# Editing a minibinder against a Fulvivirga LysM protein

The target was a LysM peptidoglycan-binding domain-containing protein from Fulvivirga.

Target sequence: MAKLEIKSYKDEKLGTELGSMKLMFNPSTLSLSHSIDYHDEPAPNRSSPEARYKKTEPEILSFEVLFDGSGISQESKETVSEKVETFKELTYYYIGDTHQTPFVNIVWGDINFKGRLKSLDIKHTLFDTEGKVLRSSLSVSFTNTMDLETEAKESDRQSPDLTHVRSVKAGDTLPLLCNEIYGDASMYLKVARINGLTDFRNLQPGTEVTFPPIK

Starting binder sequence: SSKAMKLFLRVRKDLKELIEELKKEDVKVDVELELDPENGILKIYFDIDGKETEAEQEVEDGSEIDVKIKGENDEIMEKIYKIVRKEMRKLSQ

In silico complex, binder last:
């Protein structure tokens, strides 16, 4: 049976490869999920009902990774700790010049998933007498980047019940975009805060801004 | 198995299309596909407006397994049922 392979790339179009790794063991199960849900926004402090925001999440791929170095194989050239580090280099650490984690292509037979790491939990479960890790279990999930592109296209539709994503163009201002999306320009401070924007009057063209649903 | 993986991929595509349609409606939806390729098991979990339903599909070479899905939102459940049955029939041909 083919091994599950993680291929890592610098760019969303998967043009510049950073490296790859095949898993030591295939996962016993593979989970794909989708959700349409609502999130409540805390009331500021007085008597206002909490607003419900419709949140759609892209497809999420989840599985367990096992690295085990307790065997007698002389062909393994990497320790468990090195394998965990390689996994992190391929999926987790920020790339300095893009300021984001790598894009990955997860391949297992006919299964192909293009995404980015959403969550990583690492448990070291077996150690030798010197404290060296002999077994690690990684619980991982990845967000589908193709779904993110689809949601960006849908956010061009004028509905306050949907999450909208806009790429800033010359002449755009945050209050104008909020008026187009929410019908309420005053929402720009909330949107700035959610997106971590410190100087929203000087938005650079090409900046992506997320407009969460408000209801 | 290859059949379980093929079913997983076909159902994945059909369910993504259904989820896109449900975004236009005022419903809360969670869908999860869980694949065990070694044993040829595909489990499908649905939670529609907080009403969980589970359907399990075992895919064995040359075998067909019936899937019955029940829930209080009969229209959406019927659509999901039709997706699963359609893709199973394609694989058995």
């Amino acid at each position: 049976m083919a091994k599950l392979e993680i291929k890592s790339y610098k760019d969303e179009k998967l043009g510049t490869e950073l490296g790859s790794m095949k898993l030591m063991f295939n996962p016993s199960t593979l989970s794909l999920s989708h959700s349409i849900d609502y999130h409540d926004e805390p009331a500021p402090n007085r008597s206002s009902p909490e607003a419900r925001y419709k949140k759609t999440e892209p497809e999420i791929l989840s599985f367990e990774v096992l690295f085990d170095g307790s065997g007698i194989s002389q062909e393994s050239k990497e320790t468990v700790s090195e394998k965990v580090e390689t996994f992190k280099e391929l999926t987790y650490y920020y790339i300095g010049d893009t300021h984001q984690t790598p894009f990955v292509n997860i391949v297992w037979g006919d299964i192909n998933f293009k995404g980015r790491l959403k969550s990583l939990d690492i448990k070291h479960t077996l150690f030798d007498t010197e404290g060296k890790v002999l077994r690690s279990s990684l619980s991982v999930s990845f967000t589908n980047t193709m779904d993110l592109e689809t949601e960006a296209k849908e956010s061009d539709r004028q509905s306050p019940d949907l999450t909208h994503v806009r790429s800033v163009k010359a002449g755009d201002t945050l209050p104008l975009l909020c008026n187009e999306i929410y019908g309420d320009a005053s929402m720009y401070l909330k949107v700035a805060r959610i997106n971590g924007l410190t100087d929203f009057r000087n938005l650079q063209p090409g900046t992506e801004v997320t407009f969460p649903p408000i209801k | 198995s290859s059949k379980a993986m093929k079913l997983f991929l076909r159902v994945r595509k059909d369910l993504k299309e259904l989820i896109e349609e449900l975004k236009k409606e005022d419903v809360k939806v969670d869908v999860e596909l869980e694949l065990d390729p070694e044993n040829g098991i595909l489990k499908i979990y649905f939670d529609i407006d907080g009403k969980e339903t589970e359907a399990e599909q075992e895919v064995e070479d040359g075998s067909e397994i019936d899937v019955k899905i029940k829930g209080e939102n009969d229209e959406i459940m019927e659509k999901i049922y039709k997706i699963v049955r359609k893709e199973m029939r394609k694989l058995s041909q």

Every structure and binding outcome described here was predicted by computation, not measured.

## Step 1: Asp26Asn and Val29Arg

With Asp26Asn and Val29Arg, the binder was predicted to bind far worse. Its Asp26 had hydrogen-bonded to the target's Tyr38, and its Val29 had paired backbones with the target's Ile36. The variant could not be placed reliably. A long, charged arginine may have been a poor neighbour for that isoleucine, but neither edit was tried alone.

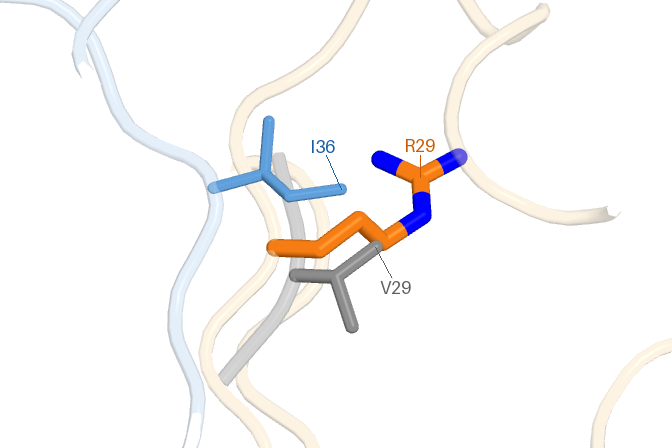
Val29Arg overlaid on the earlier pose near target Ile36, with the old side chain gray, the new one orange and the target blue. Throughout, dashed lines are the polar contacts of just the one model drawn; some don't hold up in repeat predictions, and the text doesn't count them.

## Step 2: Asp26Pro and Glu32Ile

Asp26Pro and Glu32Ile came out ahead in the prediction. Proline gave up the hydrogen bond to target Tyr38, and isoleucine gave up one to target Ser31, each leaving only glancing contact. Elsewhere, binder Asp30 gained a hydrogen bond to target Ser35. These contacts did not obviously explain the gain. The variant became the working design.

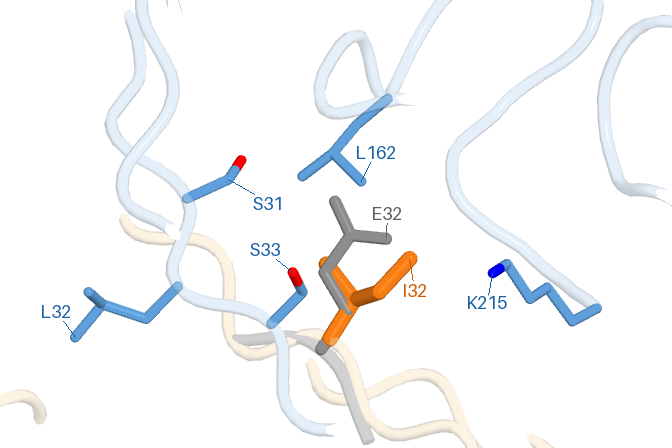
Glu32Ile beside target Ser31, Leu32 and Ser33.

## Step 3: Arg12Lys, Lys16Glu, Pro26Asp and Glu34Gln

Arg12Lys, Lys16Glu, Pro26Asp and Glu34Gln made the binder much less likely to bind, by the model. In the binder's first helix, Lys12 preserved arginine's salt bridge to target Glu59. Lys16, however, had bridged to target Glu59 and Asp147, and its replacement put a negative charge beside Glu59. That repulsion was a plausible cause, and a new hydrogen bond from binder Gln34 to target Ser31 did not rescue the variant.

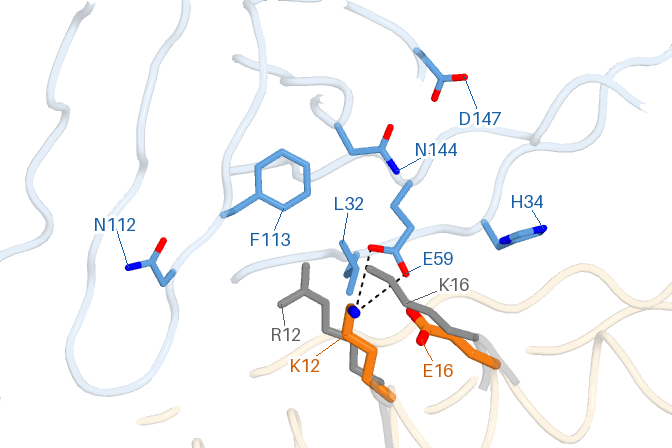
Arg12Lys and Lys16Glu with target Leu32, His34, Glu59 and Asp147.

## Step 4: Asp30Asn and Val31Ser

The pair Asp30Asn and Val31Ser was predicted to bind more tightly. Both lay in the binder's first strand, which ran alongside a target strand. Serine kept valine's backbone pairing with target His34, while asparagine lost aspartate's hydrogen bond to target Ser35. The contacts left the improvement unexplained, and both edits joined the working design.

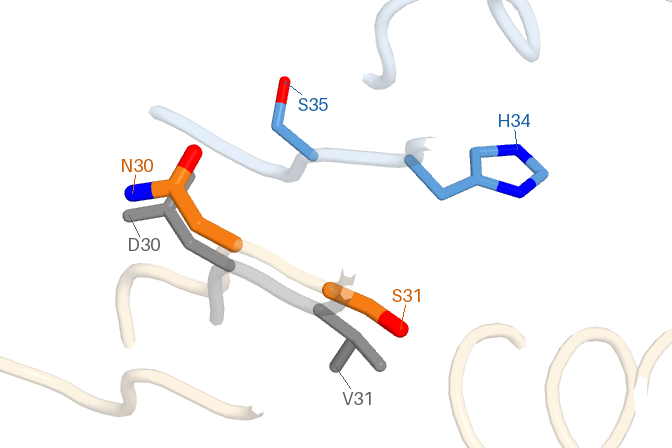
Asp30Asn and Val31Ser opposite target His34 and Ser35.

## Step 5: Met5Tyr, Arg12Asn, Glu25Tyr and Leu35Ser

The prediction put Met5Tyr, Arg12Asn, Glu25Tyr and Leu35Ser far behind. No dependable complex emerged. In the working design, Met5 had rested against target Trp108 and Ile111, Arg12 had bridged to target Glu59, and the backbones of Glu25 and Leu35 had bonded to target Lys54 and Leu30. Neutral asparagine could not supply that bridge, though blame could not be assigned to any one edit.

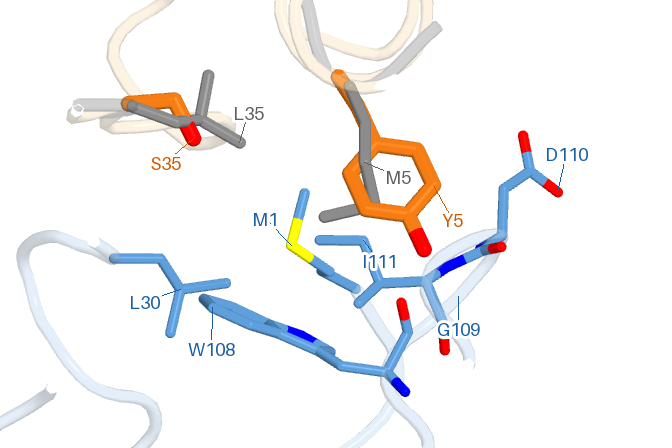
Met5Tyr and Leu35Ser overlaid near target Leu30, Trp108 and Ile111.

## Step 6: Lys23Ile, Pro26Val, Lys28Arg and Leu35Glu

A variant carrying Lys23Ile, Pro26Val, Lys28Arg and Leu35Glu was predicted to bind much more weakly. It too lacked a trustworthy pose. Isoleucine removed the charge with which Lys23 had engaged target Glu154, whereas arginine retained the charge that had faced target Asp37. Glutamate put an acid in the strand position paired with the target's hydrophobic Leu30, which may have been costly.

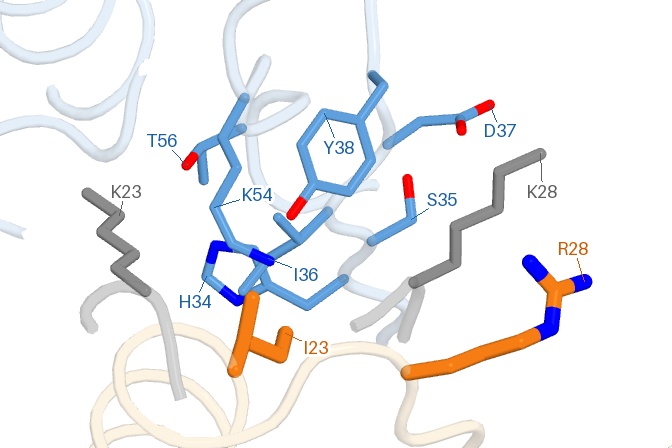
Lys23Ile and Lys28Arg overlaid near target Asp37, Lys54 and Thr56.

## Step 7: Arg12Lys, Lys28Asp, Ser31Val and Glu34Lys

Arg12Lys, Lys28Asp, Ser31Val and Glu34Lys together were predicted to bind far worse. Binder Lys12 still bridged to target Glu59, Val31 still paired with target His34, and Lys34 leaned on target Thr29. The conspicuous change was in the binder's loop, where Asp28 turned a salt bridge with target Asp37 into a meeting of like charges. That probably contributed, despite a new hydrogen bond to the backbone of target Tyr38.

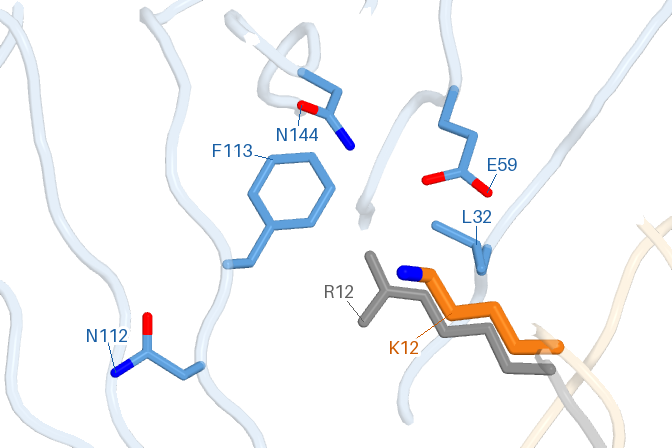
Arg12Lys with target Leu32, Glu59 and Asn112.

## Step 8: Arg12Lys, Lys24Gly, Pro26Asp and Val27Ser

With Arg12Lys, Lys24Gly, Pro26Asp and Val27Ser, the design came out behind in the prediction. Lys12 again held target Glu59, but binder Lys16 lost its bridge to that residue. Gly24 and Asp26 only brushed the target, and Ser27 switched the backbone bond at its position from target Lys54 to Tyr38. Adding glycine and removing proline may also have loosened the helix end and loop.

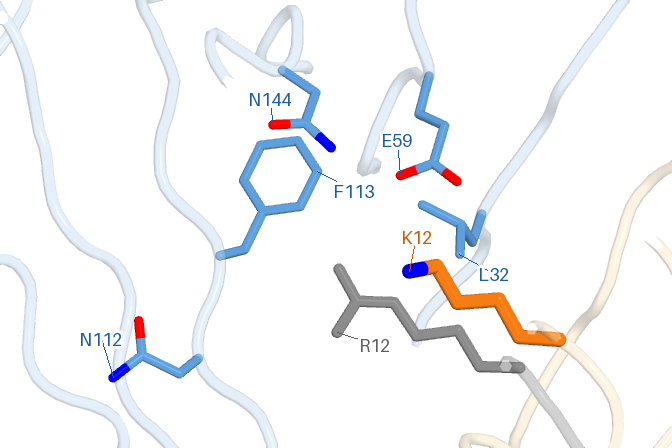
Arg12Lys among target Leu32, Glu59 and Phe113.

## Step 9: Lys16Ile and Leu35Glu

By the model, Lys16Ile and Leu35Glu left the binder far less likely to bind. It shifted to a different pose, in which neither new residue made a lasting contact. Gone were Lys16's contacts with target His34 and Glu59, and Leu35's pairing with target Leu30. Losing either the helix anchor or the strand anchor could have displaced it.

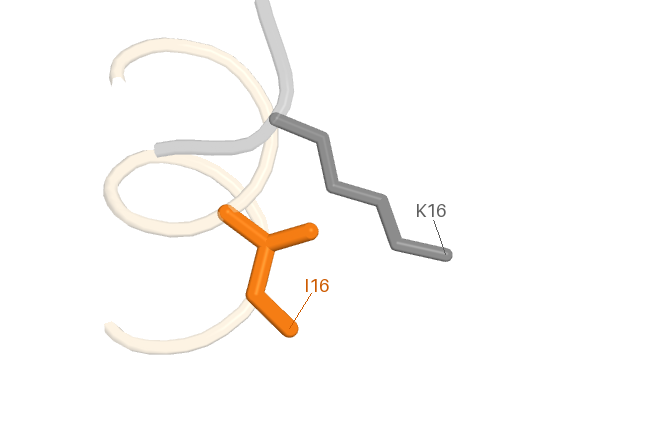
Lys16Ile, with no target residue near enough to be drawn.

## Step 10: Met5Arg, Glu20Arg, Val29Ile and Pro37Ala

Met5Arg, Glu20Arg, Val29Ile and Pro37Ala were predicted to bind better. Binder Ala37 stayed against target Trp108 and added a backbone hydrogen bond to target Ser28. Proline lacks an amide hydrogen, so replacing it plausibly let the strand pairing extend. Arg5 lay against target Trp108 and Ile111 as methionine had, Ile29 kept its hold on target Ile36, and Arg20 made no steady contact.

Binder Phe8 and Pro26 also settled against target Leu30 and Tyr38, respectively. The credit belonged to the set, and all its edits entered the working design.

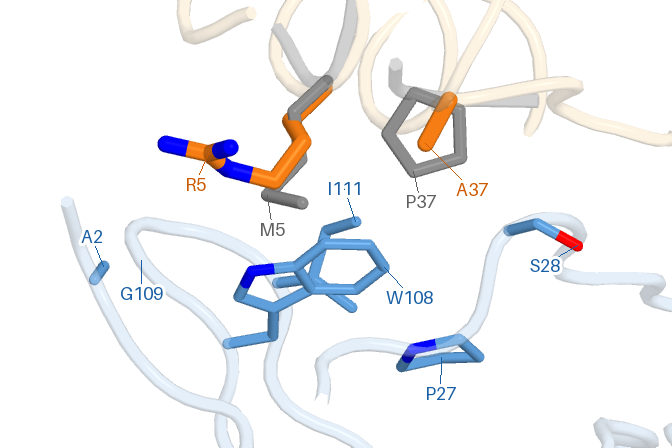
Met5Arg and Pro37Ala beside target Ser28, Trp108 and Ile111.

## Step 11: Lys23Arg, Ile32Arg, Leu33Arg and Glu38Val

The combination of Lys23Arg, Ile32Arg, Leu33Arg and Glu38Val fell far behind in the prediction. The model found no convincing placement. Binder Lys23 had rested on target Tyr53, while Leu33 and Glu38 had paired backbones with target Leu32 and Ser28. Adjacent arginines in the pairing strand, one across from the target's leucine, may have disrupted that arrangement.

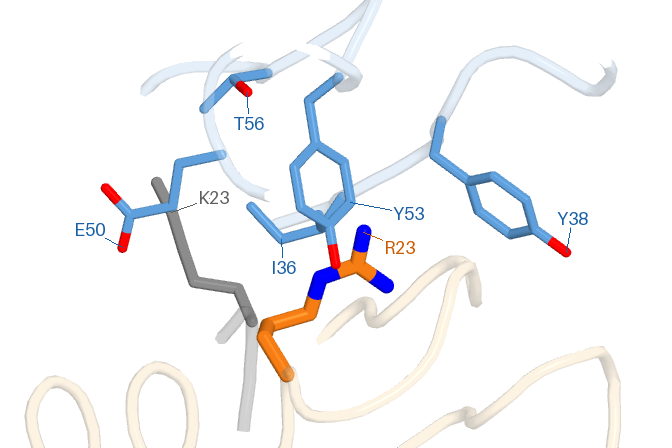
Lys23Arg overlaid near target Tyr38, Tyr53 and Thr56.

## Step 12: Lys13Met, Ile19Phe, Leu33Val and Leu35Phe

After Lys13Met, Ile19Phe, Leu33Val and Leu35Phe, predicted binding was much weaker. The pose was again uncertain. Binder Lys13 had made no regular contact, but Ile19 had nestled against target His34 and Ile36, and the leucines had paired with target Leu32 and Leu30. These interface positions all stayed hydrophobic, which suggested that size and shape mattered too.

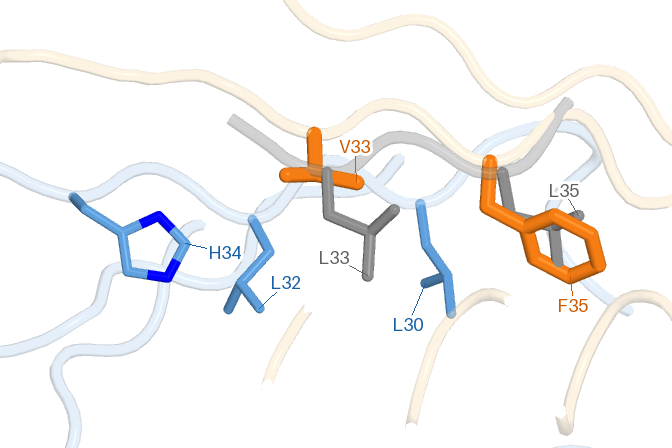
Leu33Val and Leu35Phe with target Leu30, Leu32 and His34.

## Step 13: Lys28Asp, Asn30Glu, Ser31Val and Ile32Thr

Lys28Asp, Asn30Glu, Ser31Val and Ile32Thr were predicted to bind far worse. As in step 7, binder Asp28 faced target Asp37 with a like charge in place of a salt bridge. Glu30 lost the hydrogen bond to target Ser35 that Asn30 had formed in the current working design. Val31 kept its backbone pairing and Thr32 bonded to target Ser33, but the loop lost its bonds to target Tyr53. Repulsion was again a likely contributor.

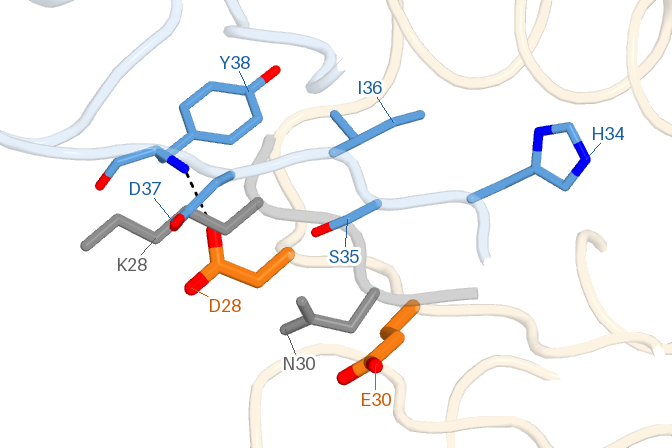
Lys28Asp and Asn30Glu near target Ser35, Asp37 and Tyr38.

## Step 14: Glu25Asp and Ala37Leu

Glu25Asp and Ala37Leu came out about level in the prediction. Leucine kept alanine's backbone bond to target Ser28 and its contact with target Trp108, so there appeared to be room for a larger side chain. Binder Asp25 and Val27 lost their backbone bonds to target Tyr53, suggesting that these were dispensable. The working design stayed unchanged.

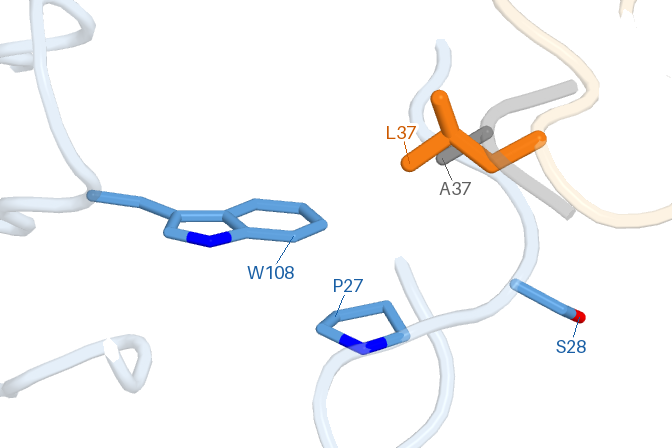
Ala37Leu beside target Pro27, Ser28 and Trp108.

## Step 15: Phe8Tyr and Lys28Arg

With Phe8Tyr and Lys28Arg, binding became much less likely, by the model. Tyrosine stayed among target Leu30, Leu32 and Ile111 and added a hydrogen bond to the Leu32 backbone. Arginine kept the bridge to target Asp37 but lost lysine's snug contact with Asp37 and Tyr38. Burying a hydroxyl in a hydrophobic patch may have cost more than its bond repaid, although the looser loop could also have been responsible.

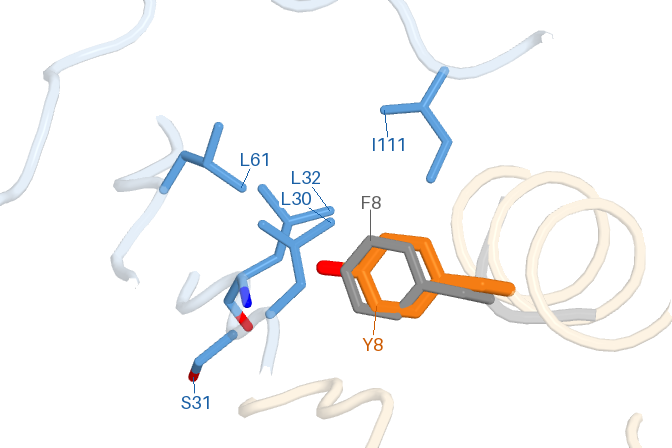
Phe8Tyr among target Leu30, Leu32 and Ile111.

## Step 16: Lys16Glu and Ala37Glu

The prediction placed Lys16Glu and Ala37Glu far behind. Binder Glu37 retained alanine's contacts with target Ser28 and Trp108. Glu16, as in step 3, replaced a salt bridge to target Glu59 with like charges, and nearby binder Ile19 came away from target Ile36. The charge reversal was the more evident suspect.

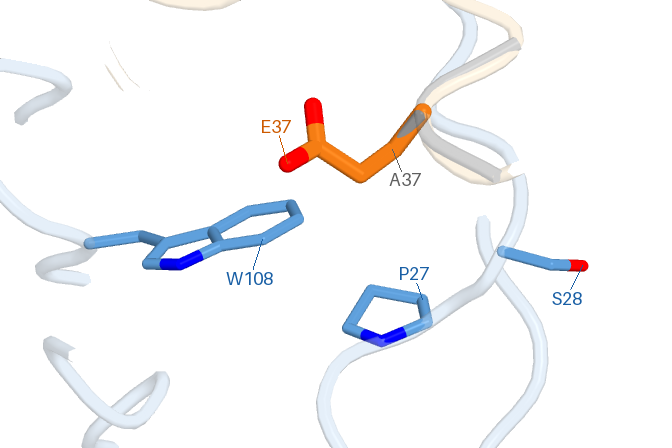
Ala37Glu next to target Pro27, Ser28 and Trp108.

## Step 17: Arg12Glu and Glu34Arg

Swapping charges through Arg12Glu and Glu34Arg gave much weaker predicted binding. No reliable pose remained. Binder Arg12 had lain on target Leu32 and bridged to Glu59, while binder Glu34 had touched target Thr29 and bonded to Ser31. An acid at position 12 would be expected to repel target Glu59.

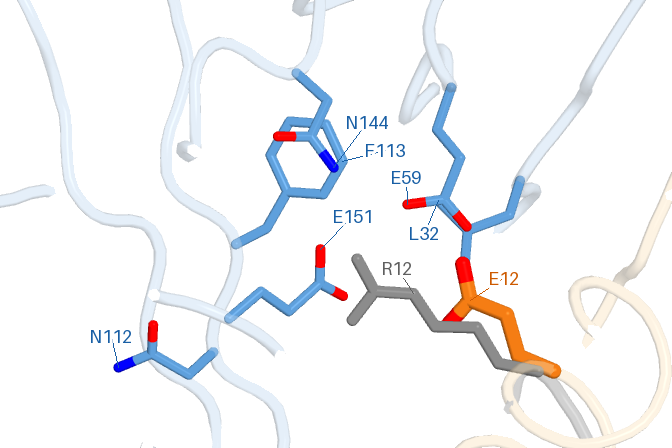
Arg12Glu overlaid near target Leu32, Glu59 and Glu151.

## Step 18: Arg12His and Glu38Gln

Arg12His and Glu38Gln were predicted to bind far worse. Glutamine kept the backbone pairing with target Ser28. Histidine still touched target Leu32, but offered Glu59 a hydrogen bond in place of a salt bridge. Being shorter and usually neutral, it was probably a poor substitute for arginine.

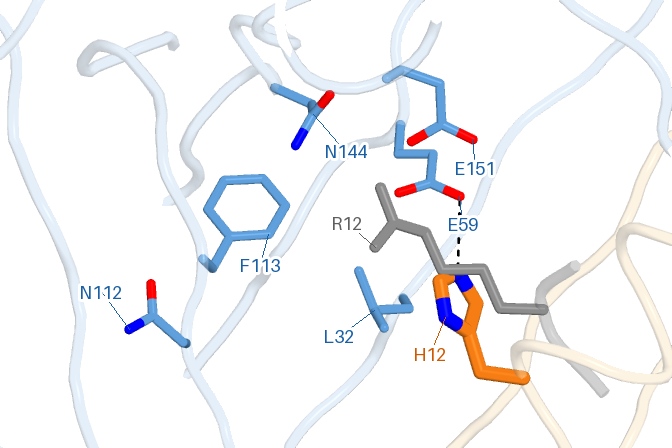
Arg12His with target Leu32, Glu59 and Asn112.

## What this target wants from a binder

The best design was that of step 10, carrying Met5Arg, Glu20Arg, Asp26Pro, Val29Ile, Asp30Asn, Val31Ser, Glu32Ile and Pro37Ala. It was predicted to bind far better than the start, with a confidently modelled interface.

Final binder sequence: SSKARKLFLRVRKDLKELIRELKKEPVKINSILELDAENGILKIYFDIDGKETEAEQEVEDGSEIDVKIKGENDEIMEKIYKIVRKEMRKLSQ

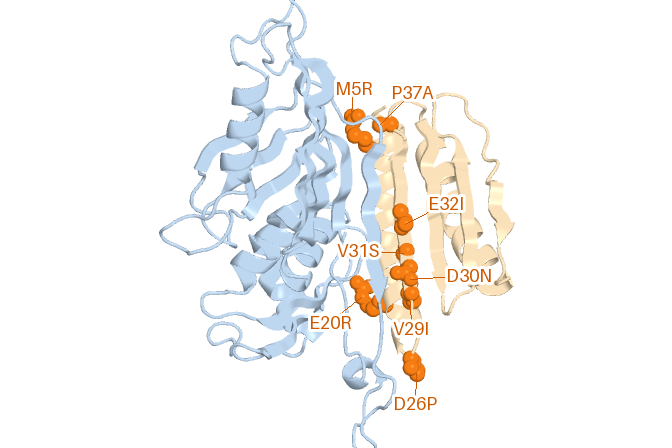
The final complex, with the target pale blue, the binder pale orange and the side chains that differ from the start as orange spheres.

Edits always came in groups, so preferences at single positions remained inferences. The predictions favored a binder strand paired with the target's backbone from Ser28 to Ile36, through binder positions 29, 31, 33, 35, 37 and 38. That meant valine or isoleucine at 29, leucines at 33 and 35, and room for serine at 31. At 37, alanine or leucine made a backbone bond that proline had not.

In the binder's helix, the predictions favored Phe8 against target Leu30, Leu32 and Ile111, Ile19 against target His34 and Ile36, and a long side chain at 5 against target Trp108. They also favored positive charges facing the target's acids: Arg12 and Lys16 at Glu59, and the loop's Lys28 at Asp37.

The clearest things to avoid were acids at binder positions 12, 16 and 28, and replacements of the strand's leucines. Even conservative edits such as Arg12Lys, Lys28Arg and Phe8Tyr appeared only in variants predicted to bind worse.